Researcher: The target is a PIN domain nuclease from a toxin-antitoxin system of the Bacteroidota/Chlorobiota group: MPFLLDTHTFIWFINGDPNLPKGVIKEIQSLKNQCFISIASIWEIAIKSKLGKLSFSGGFDKLEEFLTENQIEILPITFNHIQTLNELDFQHRDPFDRILIAQGISEKITILTMDQNFKLYNVTVLW

The starting binder is a nanobody, numbered sequentially along its chain: EVQLLESGGGLVQPGGSLRLSCAASGRSISDFSVGWFRQAPGKGREFVATITWFIDTTYYGDSVKGRFTISRDNSKNTAYLQMNSLRAEDTAVYYCAARKNHGGNVLDEDGYDYWGQGTQVTVSS

The two are predicted to dock like this:
Amino acid sequence: MPFLLDTHTFIWFINGDPNLPKGVIKEIQSLKNQCFISIASIWEIAIKSKLGKLSFSGGFDKLEEFLTENQIEILPITFNHIQTLNELDFQHRDPFDRILIAQGISEKITILTMDQNFKLYNVTVLW
Amino acid sequence: EVQLLESGGGLVQPGGSLRLSCAASGRSISDFSVGWFRQAPGKGREFVATITWFIDTTYYGDSVKGRFTISRDNSKNTAYLQMNSLRAEDTAVYYCAARKNHGGNVLDEDGYDYWGQGTQVTVSS
Repeated sequence: MPFLLDTHTFIWFINGDPNLPKGVIKEIQSLKNQCFISIASIWEIAIKSKLGKLSFSGGFDKLEEFLTENQIEILPITFNHIQTLNELDFQHRDPFDRILIAQGISEKITILTMDQNFKLYNVTVLW
Repeated sequence: EVQLLESGGGLVQPGGSLRLSCAASGRSISDFSVGWFRQAPGKGREFVATITWFIDTTYYGDSVKGRFTISRDNSKNTAYLQMNSLRAEDTAVYYCAARKNHGGNVLDEDGYDYWGQGTQVTVSS
């Protein structure tokens, strides 16, 4: 089953955060599932690191190694995703959340997120 | 592959402060999430604090939150545990541990691959 991790879920997973539910960890690590991280989430992490909001000691090479070891693929942004984004209502305004939602709708991928704002849209979420 | 050596333990009065050091050798401490665990006599090992490897995030056990601060200095290849407002219940052997497997829950001691030999902290009047 394909899953798209939101940025927060990914950060929790890569850090081993205790707030990430065991059930979500099991889904991410299951060989039956294909997990994706959006290129938009990688971009958001880079921004937060540059702004000093994240202390980024691992580097992008360690990020790439982690993705490979956990069989997490990067989902690029396509023109189709932007068309879907353009059709979204402004239920909330976070641009990174909005593109993830557009990708989830466009690709028919379930998003692993605890964020209640995602439920305002026509996208499948799991937590 | 990495060796961990704790130092800075000792005898301290209630309300006092102590700083523990965990010096790493063999590999860079930046390759690991680093945690502190403690074990009082006759009790199981208790999670104290951890600092994560990728994005420096800190987690604390409920009994030490607000009093203890974990940090690391990659240039010195060392992690630290600053312990303030010490209480008698903080008396324990303190272990530094390093986690190579970056998935999973950093509170879970079973996920830590490398351990120091421990340093004694005694809080007594």

Where does it sit?

Modeller: CDR2 lies against target Ile14, Asn15 and the loop from Leu54 to Gly58. CDR1 reaches target Lys62, while CDR3 meets target Gly16, Pro18 and Phe66. These structures and every shift in binding are computed, with no measurement to confirm them.

Researcher: With that design as the parent, how is binding affected by Ser30Glu + Asp31Val + Asp56Asn?

Modeller: Hardly at all, in the prediction, so the parent stays. Val31 replaces a salt bridge to target Lys62 with packing, Glu30 rests on target Gly58, and Asn56 gives up hydrogen bonds to target Ser55 and Ser57. Those polar contacts may be dispensable, or the new packing may compensate.

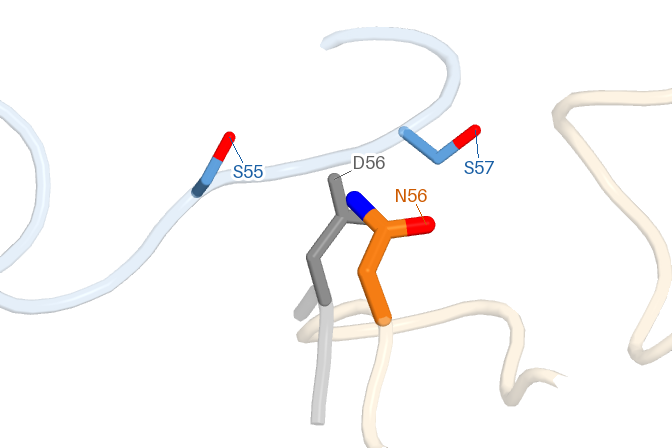
Asp56Asn, with the old side chain gray, the new one orange, and target Ser55 and Ser57 blue. Each close-up shows one of several predicted models, with close polar atoms joined by dashes; some don't hold up in repeat predictions, and the text doesn't count them.

Researcher: Would Phe54Tyr make binding worse or better?

Modeller: Neither is predicted, and it is not kept. The ring still lies against target Ile14, Phe56 and Leu63. It gains a hydrogen bond to the backbone of target Gly59 but loses the backbone pairing with target Gly58.

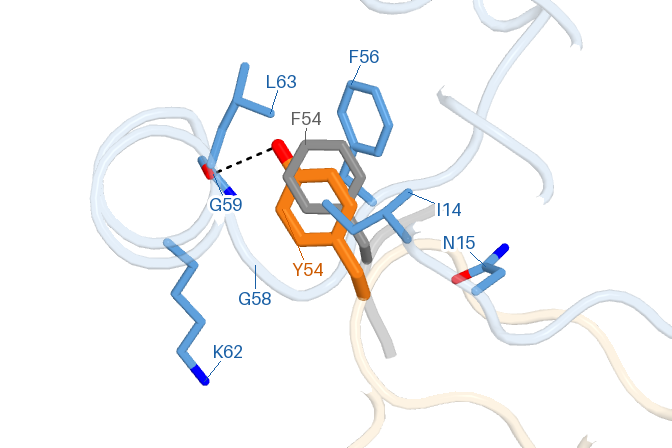
Phe54Tyr among target Ile14, Phe56, Gly58, Gly59 and Leu63.

Researcher: Does Asp31Asn leave binding unchanged?

Modeller: Yes, essentially, as modelled, so the parent stands. The salt bridge to target Lys62 becomes a hydrogen bond, suggesting that this position needs no negative charge.

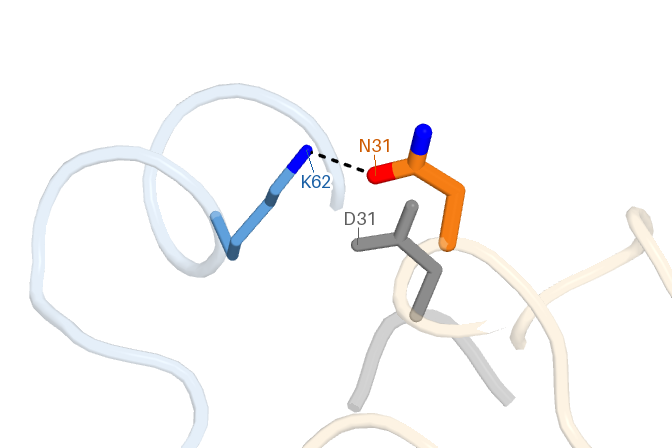
Asp31Asn beside target Lys62.

Researcher: What does Asp31Ala + Tyr59Asn + Val106Gln do to binding?

Modeller: Predicted binding falls sharply, and the mutant is dropped. In the parent, Asp31 pairs with target Lys62, Tyr59 covers target Asp17 and Pro18, and Val106 sits on target Gly16. Losing that cover may matter, but the mutant cannot be placed reliably, so its contacts are unknown.

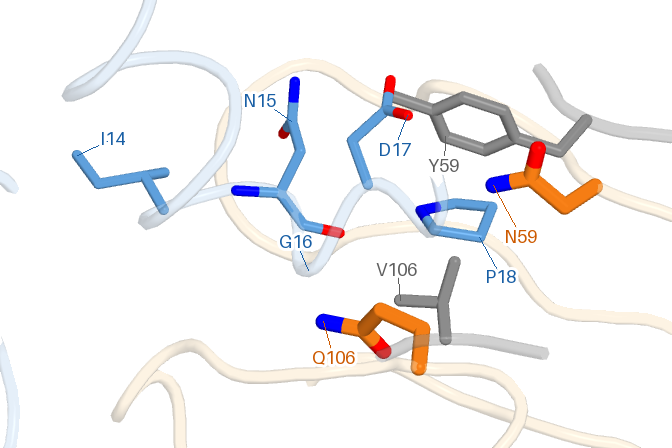
Val106Gln and Tyr59Asn along target Ile14 to Pro18.

Researcher: Would Thr57Ser help or hurt?

Modeller: It is predicted to help, and this mutant becomes the parent. Serine keeps the hydroxyl and sheds a methyl group, yet the hydrogen bond to target Asn15 fades to a marginal contact. The contacts do not explain the gain.

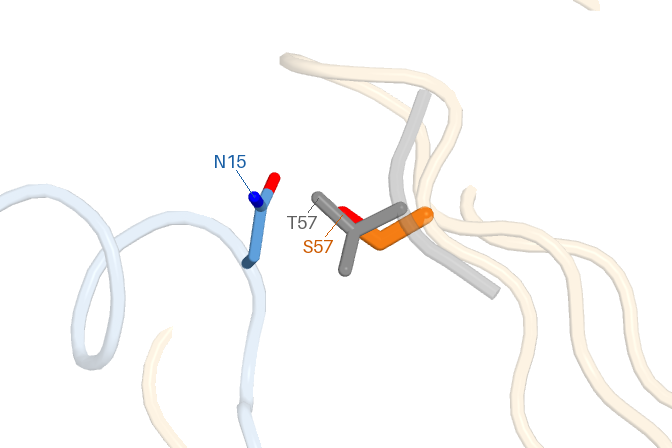
Thr57Ser beside target Asn15.

Researcher: Is binding the same with Tyr59Ser + Gly103Ser + Leu107Ala?

Modeller: No, computed binding is far weaker, so the parent stays. Tyr59 and Leu107, both resting on target Pro18, shrink, while position 103 gains a side chain near target Phe13 and Gln29. Any of these could hurt, and there is no trustworthy model of the complex to consult.

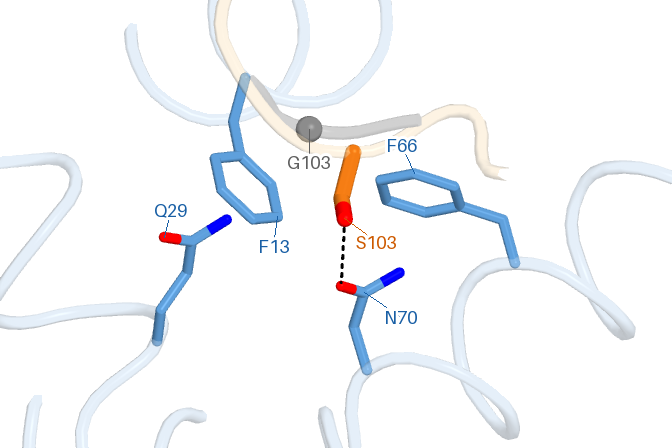
Gly103Ser near target Phe13, Gln29, Phe66 and Asn70.

Researcher: How does binding respond to Ile55Leu + His102Lys + Asn105Ser?

Modeller: With a large predicted gain, and all three pass into the new parent. Leu55 trades packing on target Ile11 for target Asn15 and Phe56, perhaps because branching farther from the backbone suits this surface. Lys102 stays peripheral, and Ser105 eases off target Pro18. Elsewhere, binder Ser57 hydrogen-bonds to target Asn15 and the Asn101 backbone to target Asn70, although CDR2 loses two backbone pairings. No single mutation can take the credit.

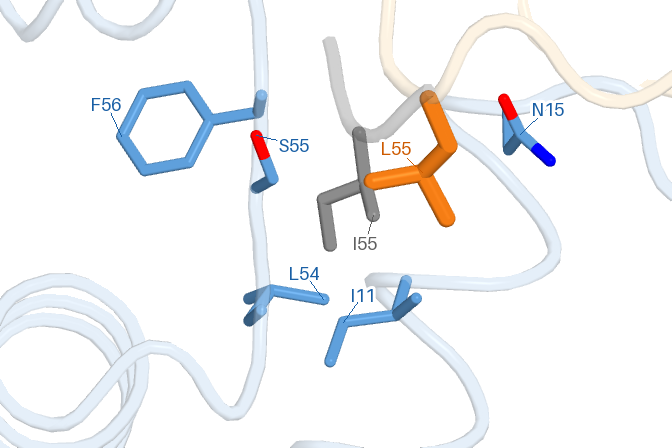
Ile55Leu among target Ile11, Asn15, Leu54 and Phe56.

Researcher: Would Arg27Glu + Phe54Gln + Leu55Thr bind better or worse?

Modeller: Much worse, by prediction, and it is discarded. Position 27 has no lasting contact either way. Gln54 leaves target Ile14, Thr55 leaves target Leu54 and Phe56, and binder Thr52 and Ser57 lose their hydrogen bonds to target Asn15. New hydrogen bonds form, but they apparently cannot replace hydrophobic packing on this patch.

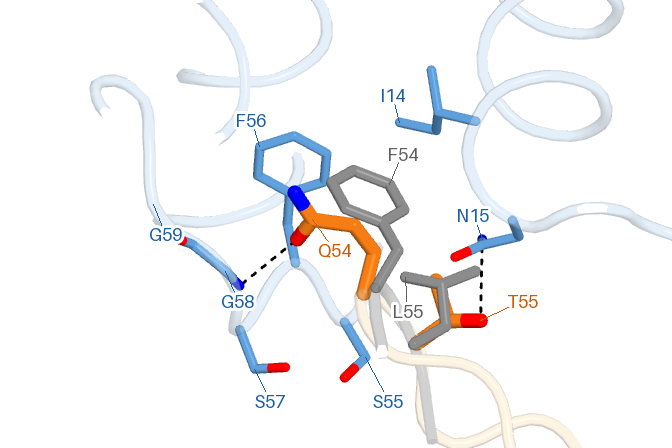
Phe54Gln and Leu55Thr against target Ile14, Asn15, Phe56 and Gly58.

Researcher: Does Asn101Ser + Gly104Leu leave binding as it is?

Modeller: No, modelled binding goes down, so neither is kept. Ser101 retains the backbone bond to target Asn70, but Leu104 loses glycine's backbone pairing with target Phe13. Neighbouring Gly103 also lets go of target Gln29 and Asn70. The loop may need a shape that glycine adopts more easily.

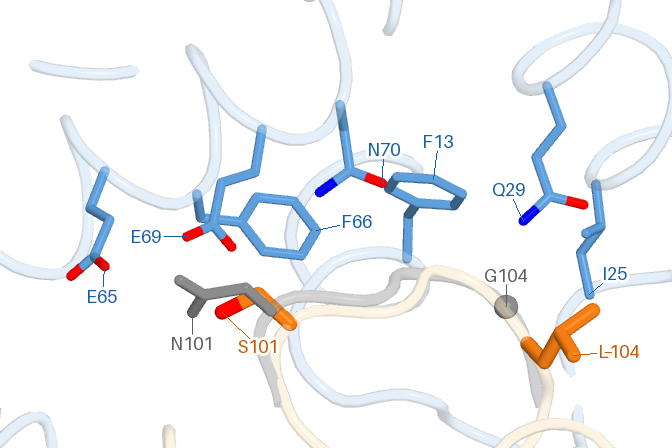
Asn101Ser and Gly104Leu near target Phe13, Gln29, Glu69 and Asn70.

Researcher: What is the effect of Arg27Ser + Tyr59Lys + Leu107Phe?

Modeller: Little change is predicted, and the parent remains. Lys59 makes a salt bridge with target Asp17 where tyrosine made a hydrogen bond, and both Lys59 and Phe107 still lean on target Pro18. Ser27 makes no steady contact. Different side chains seem acceptable here if they reach the same partners.

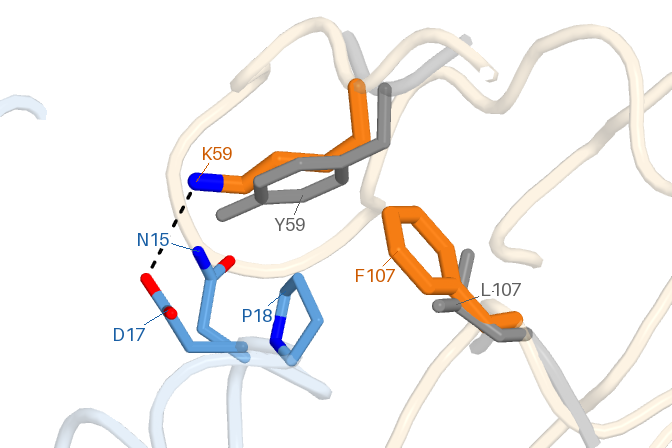
Tyr59Lys and Leu107Phe beside target Asn15, Asp17 and Pro18.

Researcher: Would Asp56Tyr + Tyr59Gly + Lys102Gln weaken binding or strengthen it?

Modeller: It is expected to weaken it, so the mutant is set aside. Tyr56 gains packing on target Ser57 and Gln102 remains peripheral, but Gly59 no longer holds target Asp17 or Pro18. That loss is the likeliest cause, though it is not isolated.

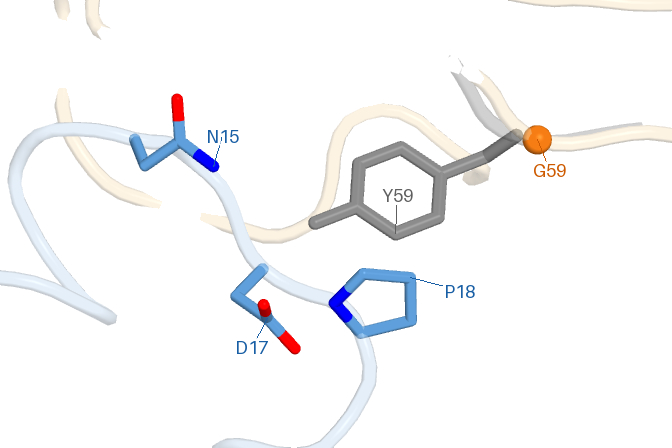
Tyr59Gly beside target Asn15, Asp17 and Pro18.

Researcher: Is binding unchanged by Thr52Asn?

Modeller: No, predicted binding drops steeply, and threonine stays. Thr52 hydrogen-bonds to target Asn15, whereas Asn52 bonds to the backbone of target Ile14 and Asn15. Meanwhile, Phe54 loses its packing on that asparagine and Leu55 its backbone bond to it. The longer amide probably disturbs a closely fitted arrangement.

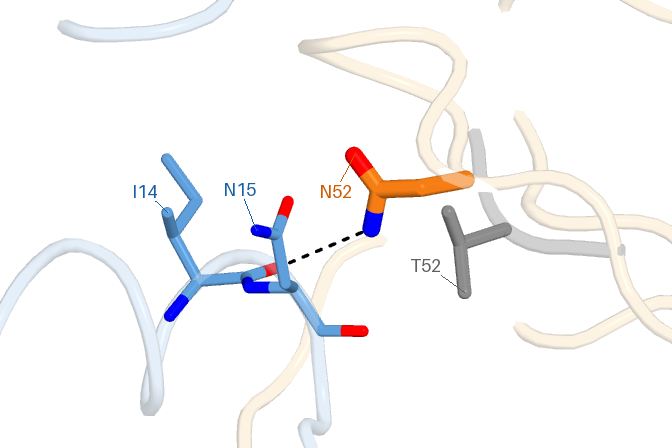
Thr52Asn beside target Ile14 and Asn15.

Researcher: How does Thr52Gln + Gly103Trp + Gly104Leu affect binding?

Modeller: Very negatively in the prediction, so none is retained. Gln52 loses the hydrogen bond to target Asn15. Trp103 lies against target Phe13 and Gln29, but the glycines' backbone bonds to target Phe13, Gln29 and Asn70 are gone. Both loops are disturbed, and their shares cannot be separated.

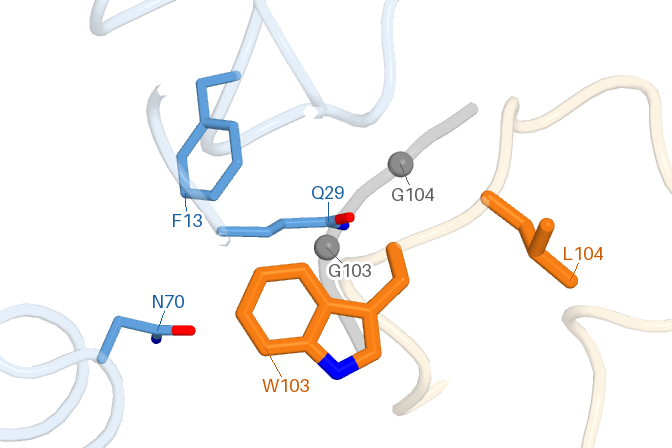
Gly103Trp and Gly104Leu near target Phe13, Gln29 and Asn70, with the old binder laid onto the new pose.

Researcher: Would Gly103Ala + Leu107Ile be worse or better?

Modeller: Far worse, as computed, and the parent is kept. Ile107 still covers target Pro18, but Ala103 exchanges backbone bonds to target Gln29 and Asn70 for packing. Leu55 and Asn101 lose backbone bonds too. Even a methyl group may be too much at 103, although Ile107 could contribute.

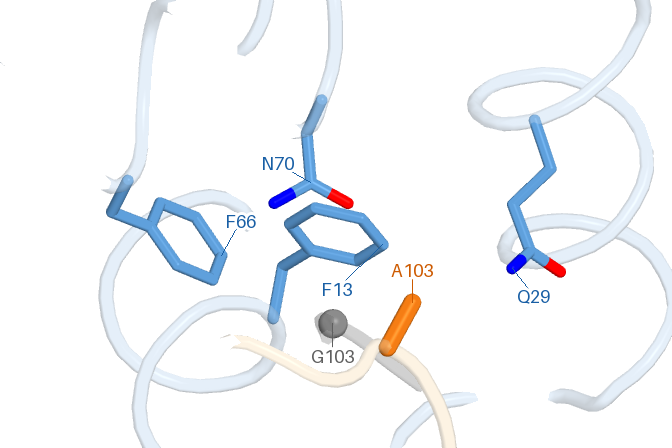
Gly103Ala near target Phe13, Gln29, Phe66 and Asn70.

Researcher: Does Asp31Val + Lys100Ile leave binding unchanged?

Modeller: No, predicted binding goes up, and both are kept. Salt bridges to target Lys62 and Glu65 disappear, but both new residues bond to that lysine through their backbones, and Val31 packs against it. Arg27 now pairs with target Glu65, and Asn101 hydrogen-bonds to target Lys62. The gain may come from this rearrangement as a whole.

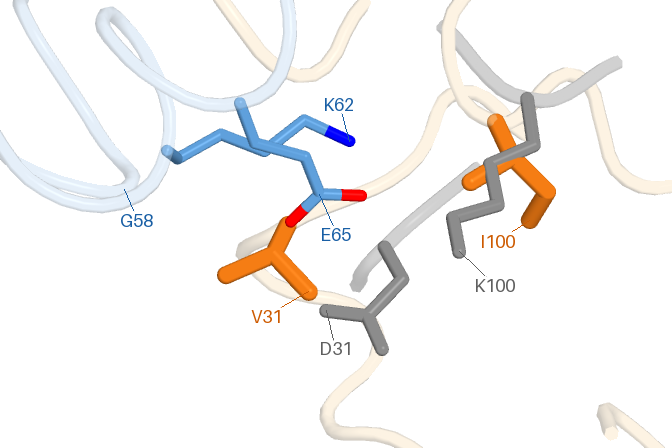
Asp31Val and Lys100Ile near target Gly58, Lys62 and Glu65.

Researcher: Which design is best overall?

Modeller: The one carrying Asp31Val + Ile55Leu + Thr57Ser + Lys100Ile + His102Lys + Asn105Ser. It has a confidently modelled interface and is predicted to bind far better than the start: EVQLLESGGGLVQPGGSLRLSCAASGRSISVFSVGWFRQAPGKGREFVATITWFLDSTYYGDSVKGRFTISRDNSKNTAYLQMNSLRAEDTAVYYCAARINKGGSVLDEDGYDYWGQGTQVTVSS

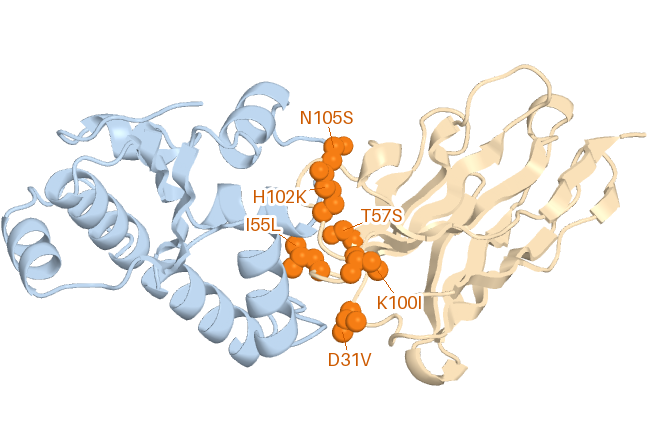
The final complex, with the target pale blue, the binder pale orange and side chains that differ from the start as orange spheres.

Researcher: So what does this target want from a binder?

Modeller: The predictions favor a close fit around target Asn15, with small hydroxyl side chains on the binder: threonine at 52 and serine at 57. The adjoining hydrophobic patch suits an aromatic ring at binder 54 and probably leucine at 55. Target Asp17 and Pro18 suit a long side chain with a polar tip at binder 59, tyrosine or lysine, and a large hydrophobic one at 107. Near target Lys62, valine at binder 31 and isoleucine at 100 together fare better than the charged originals.

They argue against amides at binder 52, polar replacements at 54 and 55 together, short side chains at 59, and replacing Gly103 or Gly104. Only the first is shown by a lone mutation; the rest are inferred from combined ones.